Scientist: The target is a YceI family protein from Bdellovibrio sp., possibly just one domain of it: MKMFVASMLVTLGVSSAYAQSAMVDVVLNPMGDFKAKTTQVKGEATVKGDEVSAQNIVVNLKSLTTGVELRDKHTQKHLETTKFPEAVLVSATGKGGKGTGKIKIRGVEKEIAGTYKVQGKILSADFKLNLSDFGMTDINYMGVGVEDTVTLHVTVPVKAAN

The starting design is an 81-residue minibinder: DDEEERKARKAARKLLRYADEMPGDLENEELREVYDVAKKFLQGDDEALKEYFGGESRSERIRRLKNAIAALFVFEDDDDD

Backbone model:
Amino acid sequence: MKMFVASMLVTLGVSSAYAQSAMVDVVLNPMGDFKAKTTQVKGEATVKGDEVSAQNIVVNLKSLTTGVELRDKHTQKHLETTKFPEAVLVSATGKGGKGTGKIKIRGVEKEIAGTYKVQGKILSADFKLNLSDFGMTDINYMGVGVEDTVTLHVTVPVKAAN
Amino acid sequence: DDEEERKARKAARKLLRYADEMPGDLENEELREVYDVAKKFLQGDDEALKEYFGGESRSERIRRLKNAIAALFVFEDDDDD
Repeated sequence: MKMFVASMLVTLGVSSAYAQSAMVDVVLNPMGDFKAKTTQVKGEATVKGDEVSAQNIVVNLKSLTTGVELRDKHTQKHLETTKFPEAVLVSATGKGGKGTGKIKIRGVEKEIAGTYKVQGKILSADFKLNLSDFGMTDINYMGVGVEDTVTLHVTVPVKAAN
Repeated sequence: DDEEERKARKAARKLLRYADEMPGDLENEELREVYDVAKKFLQGDDEALKEYFGGESRSERIRRLKNAIAALFVFEDDDDD
């Protein structure tokens, strides 16, 4: 009941813009976490029976926000978004709620694996990746570091296949 | 020892300088809350630390403040020697 009241306050076009999104859970050591989010995601997943696939899902990394502009700017610097402005899921396939794919970030292509759910016309996927695989290492400030493994949460619309 | 407190004071001063240069970021609740506590800490208001961070000791609260500030700058290059 009370959750629906909060949702009514956000009913204007903003809610419909959440049909596609990407969010990164960043875990800090020894403590803390933050999220980097964007809704500037292009592409669709295809569902055929109990299988899913996607190609060329593109995330605009320059639009990522962590809620703090300095942290956003430095996040973009570490991702080298001037040279590599996009993260690209080159391809992915899945069945039974589990999937694998290839993602390109900072000019590096790596295989990833994760889980997905289809809810109505939206596919939601969770993937883990290691920042070090993409050349992002030794991120530490004043005794607080970034855990190497991050979790990506991506939502995209579903396009029915024949 | 006072080493952790010195680090926390350095971090707090850096955050205050950042907020002076980028006041628009104070619209972010995480930064604003940590900024407010950091400012009060530098003024000697240890009760503000206790109220915001809780914890069992002053040393722990100071460490929590330092870590909260560091999380705001976690990707910063350490070129400000």

What is the site like?

Colleague: The target presents a helical stretch carrying E69, L70, R71, H74 and K77, preceded by V68. Loops contribute P30, M31 and Y141 through V144, with D33 on a strand. All structures and binding effects here are model predictions, and experiments might show something different.

Scientist: Take A70M with V74S. Binder A70 rests on target Y141 and V144, and V74 on target F34 and V146. Which is predicted to bind more tightly, this mutant or the start?

Colleague: The start, which remains our working design. The mutant has no reliable pose. Methionine may crowd a small space, or serine may give up useful nonpolar contact.

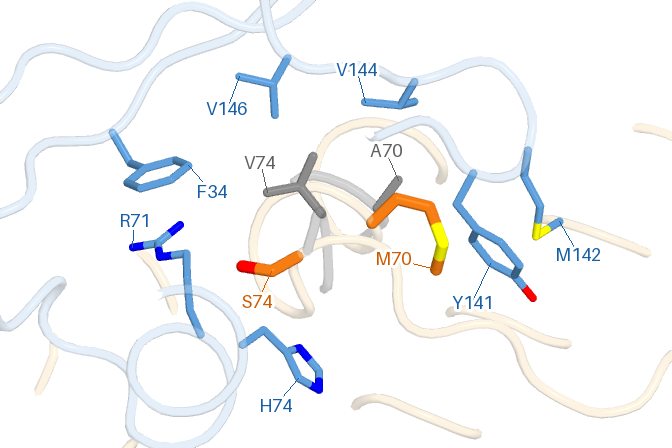
V74S and A70M near target F34, Y141, V144 and V146, with old side chains gray, new ones orange and target residues blue. The close-ups each come from a single predicted structure, whose polar contacts are dashed; the text goes by what most predictions agree on, which may be fewer bonds.

Scientist: Binder L72 grazes target V68 and R71, while F75 packs against target residues including F34, H74, H78 and I139. If L72E and F75N were the only differences, would predicted binding stay the same?

Colleague: No, it would decrease, and the pose becomes uncertain. Replacing a well-packed ring with a small polar amide is a plausible cause, though neither substitution is isolated.

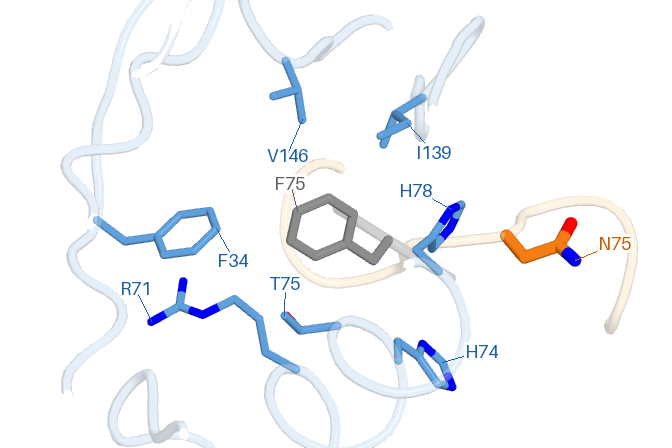
F75N overlaid on the earlier pose, near target F34, H74, H78 and I139.

Scientist: Binder N67 lies against target M31 and V144. Is N67Y worth synthesizing for tighter binding?

Colleague: Likely so. Predicted binding improves, making this the working design. Tyrosine keeps both contacts and reaches target P30, so a broad ring probably suits this nonpolar patch. The pose also shifts: binder F73 trades target L70 for L28, F34 and R71, and binder A11 and K66 lose target M142.

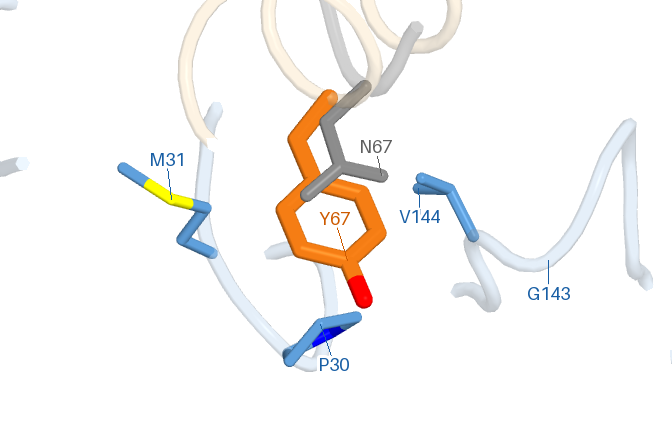
N67Y beside target P30, M31, G143 and V144.

Scientist: Consider K14G, L31Q, L72F and F75L. K14 now has no steady partner, L31 packs on target V68, and L72 brushes target V68 and R71. F75 meets target M142, and its backbone hydrogen-bonds to target H74. Does the mutant or the working design bind more tightly?

Colleague: The working design, by a wide predicted margin, and the mutant finds no dependable placement. Glycine could weaken the first helix and glutamine could spoil a hydrophobic contact, but the four effects can't be separated.

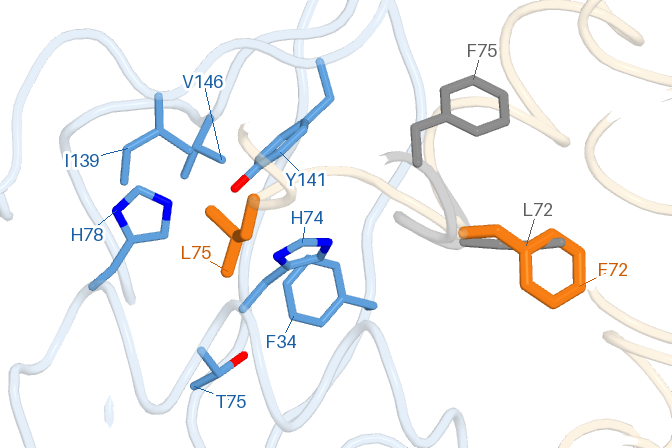
F75L and L72F overlaid on the earlier pose, near target F34, H74 and Y141.

Scientist: In the binder's tail loop, F73 contacts target L28, F34, R71 and Y141, while V74 skims target V68 and L70. Would F73A with V74P leave binding unchanged?

Colleague: No, it is predicted to increase, and we keep both. Alanine makes little contact, but proline nestles against target L70, R71, H74 and Y141, and takes over the backbone hydrogen bond to H74 from position 73. Binder F75 gains target L70, although binder E30 loses a salt bridge to target R71. Less bulk and a stiffer backbone may together seat the loop better.

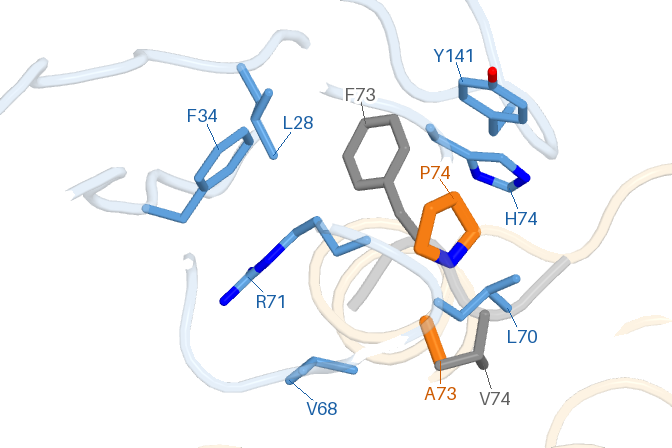
F73A and V74P among target F34, L70, R71, H74 and Y141.

Scientist: Binder N28 lightly touches target T66 through V68 and R71. E76 forms a salt bridge with target K77 and leans on target Y141. Is a mutant with N28Q and E76K worth making?

Colleague: No, it is expected to bind far worse. Q28 gains a hydrogen bond to the target E69 backbone, but binder Y18 loses its bonds to the backbone of target E69 and L70. K76 keeps Y141 and loses the salt bridge. Displacing Y18 or putting a positive charge near target K77 could each be costly.

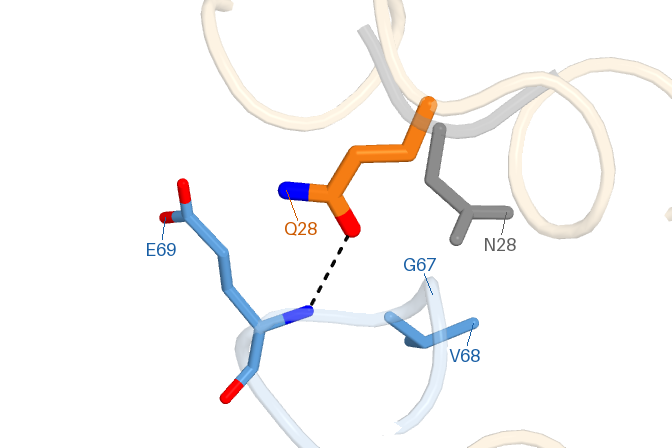
N28Q near target G67, V68 and E69, with the old binder overlaid on the new pose.

Scientist: What about D36E, E56R, R64M and D80Q? Of these binder residues, only R64 has a steady contact, with target M31. Which design has the tighter predicted binding?

Colleague: The mutant, so all four carry forward. M64 only grazes target M31, the other three still have no steady partner, and binder Y67 adds target G143. Those contacts don't really explain the gain.

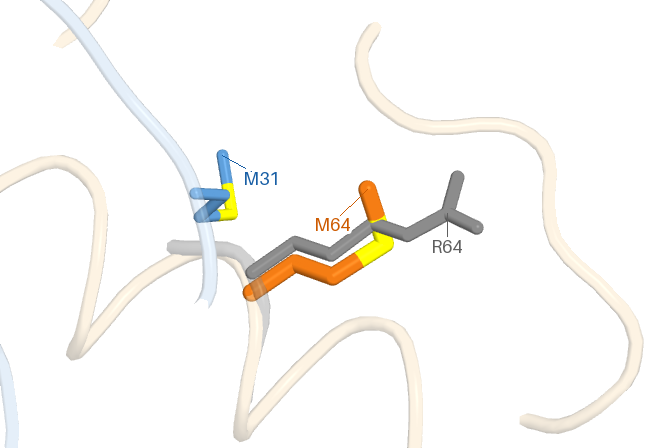
R64M next to target M31.

Scientist: Binder M22 sits on target E69, and Y67 covers target P30, M31, G143 and V144. L72 and D77 make only glancing contacts. With M22K, Y67D, L72V and D77N, would binding hold steady?

Colleague: No, it falls sharply in the prediction, with no convincing pose. A charged aspartate on the nonpolar patch that tyrosine covered is my main suspect among the four.

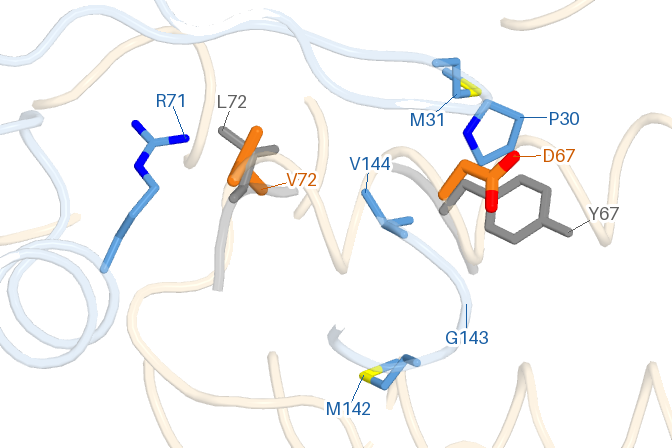
Y67D and L72V overlaid on the earlier pose, near target P30, M31, R71 and V144.

Scientist: Binder E30 now has no steady contact, and L72 still only brushes target V68 and R71. Would E30K with L72E be worth synthesizing?

Colleague: Probably, since modelled binding improves, and this becomes the working design. K30 forms a salt bridge with target D33 and hydrogen-bonds to its backbone, while E72 pairs with target R71. Both supply a complementary charge, so either may help. L72E also appeared in the weaker F75N mutant, a reminder that a substitution's companions and background matter.

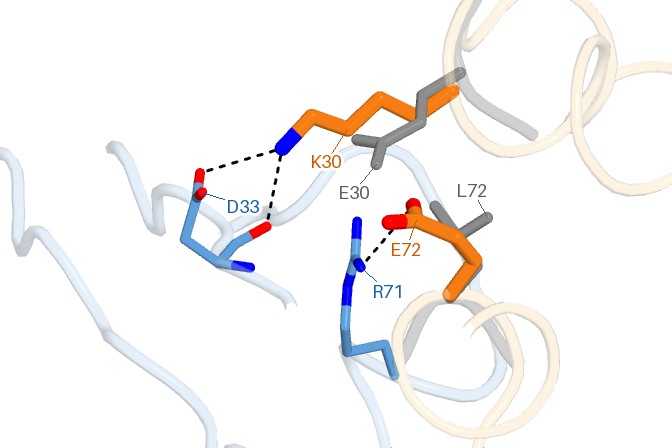
L72E and E30K with target R71 and D33.

Scientist: Binder Y18 packs on target V68 and L70 and hydrogen-bonds to the backbone of target E69 and L70. A70 sits against target M142 and V144. How does Y18V with A70Y compare with the working design?

Colleague: Its predicted binding is much weaker. Valine hardly reaches target L70 and has no hydroxyl for those bonds. Y70 contacts target Y141 and M142 but loses V144, and binder E76 loses its salt bridge. As with A70M, extra bulk may be unwelcome, though losing Y18 could be enough.

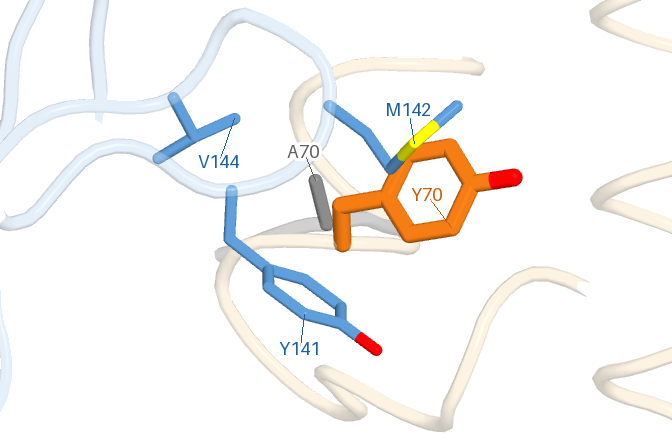
A70Y beside target Y141, M142 and V144.

Scientist: Binder L31 contacts target V68, and Q43 has no steady partner. Would L31F with Q43E change predicted binding?

Colleague: It would stay about the same, so the working design stands. Phenylalanine still packs on target V68, binder N28 loses its contact there, and E43 finds no partner. Either hydrophobic side chain seems adequate at 31.

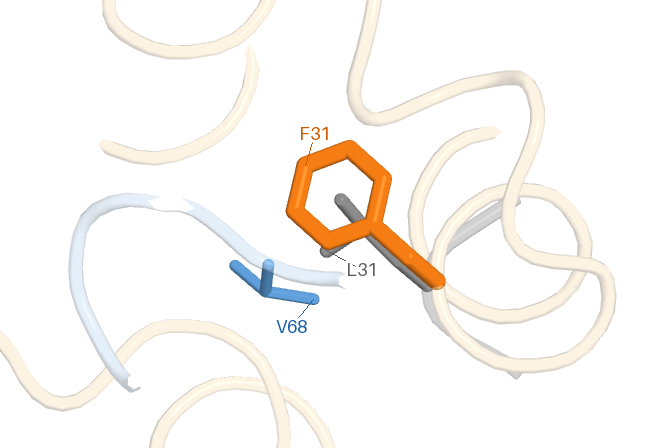
L31F against target V68.

Scientist: Binder E33 makes no steady contact, while M64 now rests on target M31. Is E33R with M64R worth making?

Colleague: Probably not. Predicted binding looks unchanged, so neither is kept. R33 has no partner, and R64 packs on target M31 as methionine does. Binder E76 loses its salt bridge to target K77, which suggests that bridge is not essential.

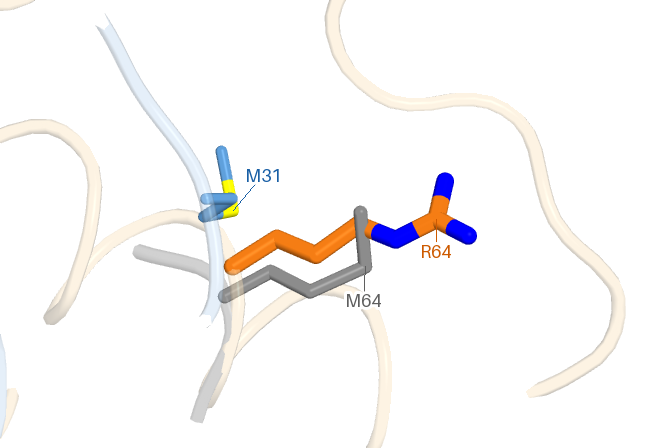
M64R beside target M31.

Scientist: Take N28D, L31A, I69T and F75Y. Binder N28 and L31 lean on target V68, I69 on target M142, and F75 on target L70 and M142. Which binds more tightly, the mutant or the working design?

Colleague: The predictions strongly favor the working design and can't place the mutant with confidence. Every substitution shrinks a contacting side chain or makes it more polar, so the hydrophobic packing may erode in several places.

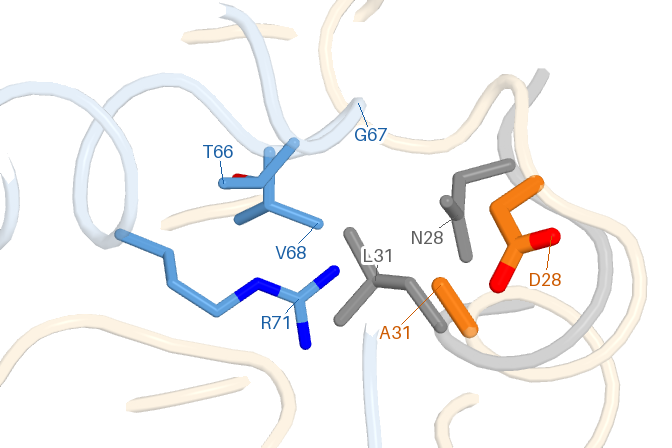
N28D and L31A overlaid on the earlier pose, near target T66, G67, V68 and R71.

Scientist: Binder Y67 still covers the patch around target M31 and V144, and E76 meets target K77 and Y141. If Y67Q and E76K were the only differences, would binding remain the same?

Colleague: No, computed binding drops steeply and no clear pose emerges. Glutamine lacks the ring that seems to help at 67, and lysine may repel target K77. Their shares are unknown.

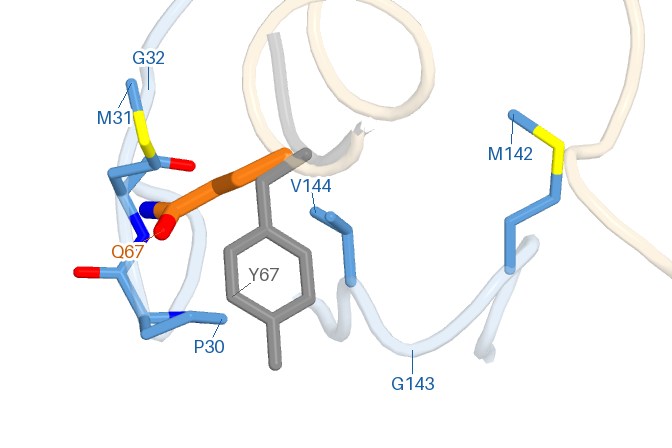
Y67Q overlaid on the earlier pose, near target P30, M31, G143 and V144.

Scientist: Binder K40, in the third helix, has no steady target contact. Is K40R worth synthesizing?

Colleague: Probably not, as predicted binding is about equal, and we keep lysine. Arginine preserves the charge and finds no partner either.

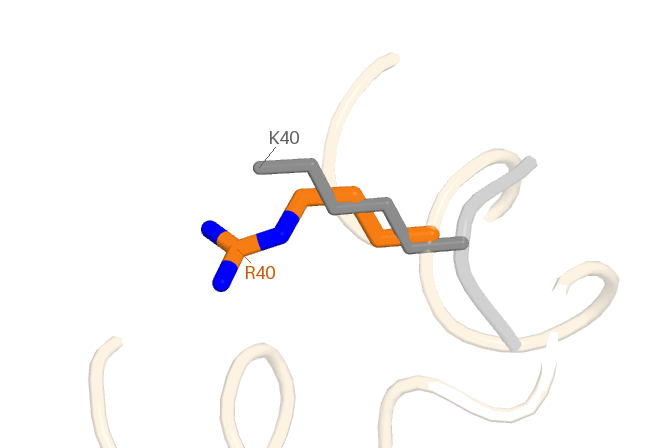
K40R, with no target residue close enough to be drawn.

Scientist: Binder K30 pairs with target D33, L31 packs on target V68, F53 grazes target M31, and F75 contacts target L70 and M142. How does K30I, L31Y, F53Y and F75S compare with the working design?

Colleague: That mutant is predicted to bind far less well, with no trustworthy pose. Isoleucine can't form the salt bridge and serine offers little packing surface. Both are plausible causes, but the tyrosines could contribute too.

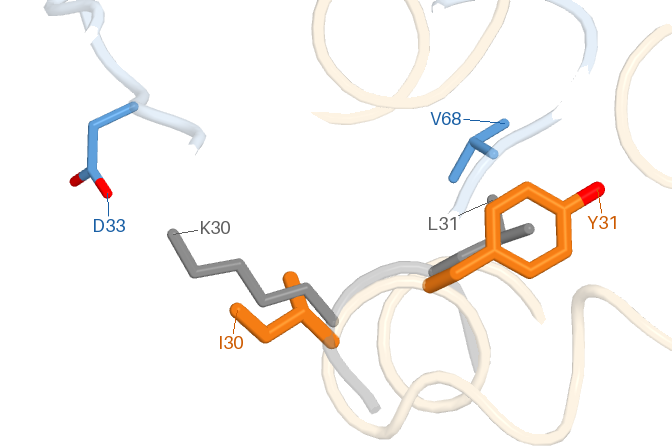
K30I and L31Y overlaid on the earlier pose, near target D33 and V68.

Scientist: Binder E27, E33 and K40 lack steady contacts, while P74 sits among target L70, R71, H74 and Y141. Would E27R, E33R, K40R and P74V leave binding as it is?

Colleague: No, predicted binding decreases. The arginines find no partners, and valine keeps the other contacts but loses target L70, while binder D77 gains target M142. K40R was neutral alone and E33R appeared in a neutral pair, which points toward the lost proline or E27R.

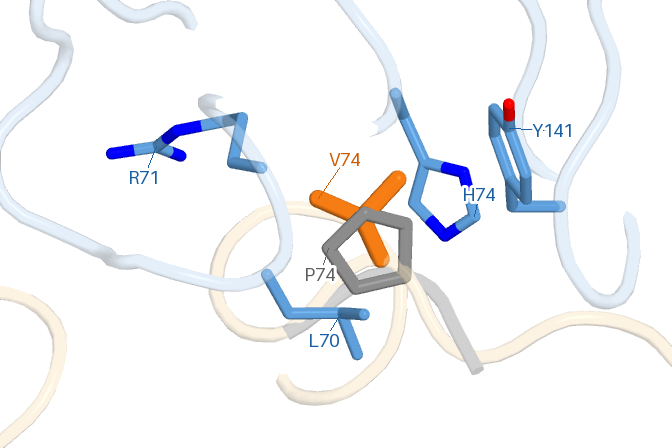
P74V among target L70, R71, H74 and Y141.

Scientist: Which design is best overall?

Colleague: The one carrying E30K, D36E, E56R, R64M, N67Y, L72E, F73A, V74P and D80Q. It is predicted to bind far better than the start, with a confidently modelled interface.

Its sequence is: DDEEERKARKAARKLLRYADEMPGDLENEKLREVYEVAKKFLQGDDEALKEYFGGRSRSERIRMLKYAIAAEAPFEDDDQD

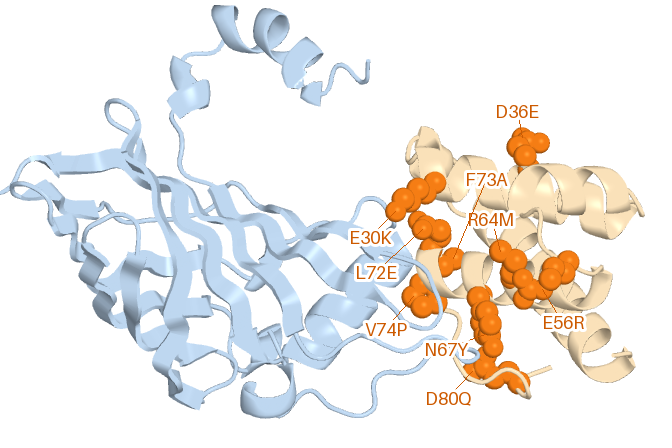
The final complex, with the target pale blue, the binder pale orange and side chains that differ from the start as orange spheres.

Scientist: So what does this target want from a binder?

Colleague: The predictions favor nonpolar packing supported by matched charges. The clearest evidence is for tyrosine at binder position 67, covering target P30, M31, G143 and V144. The rest comes from combined substitutions and is less certain. It favors Y18 bonding to the backbone of target E69 and L70, leucine or phenylalanine at 31 against target V68, and a small alanine at 70 beside target M142 and V144. In the tail, it favors A73, P74 and F75, with the last two packing on target L70. Binder K30, E72 and E76 complement target D33, R71 and K77.

The predictions argue against small polar residues at 67 or 75, bulk at 70, loss of the tyrosine at 18, and a positive charge at 76.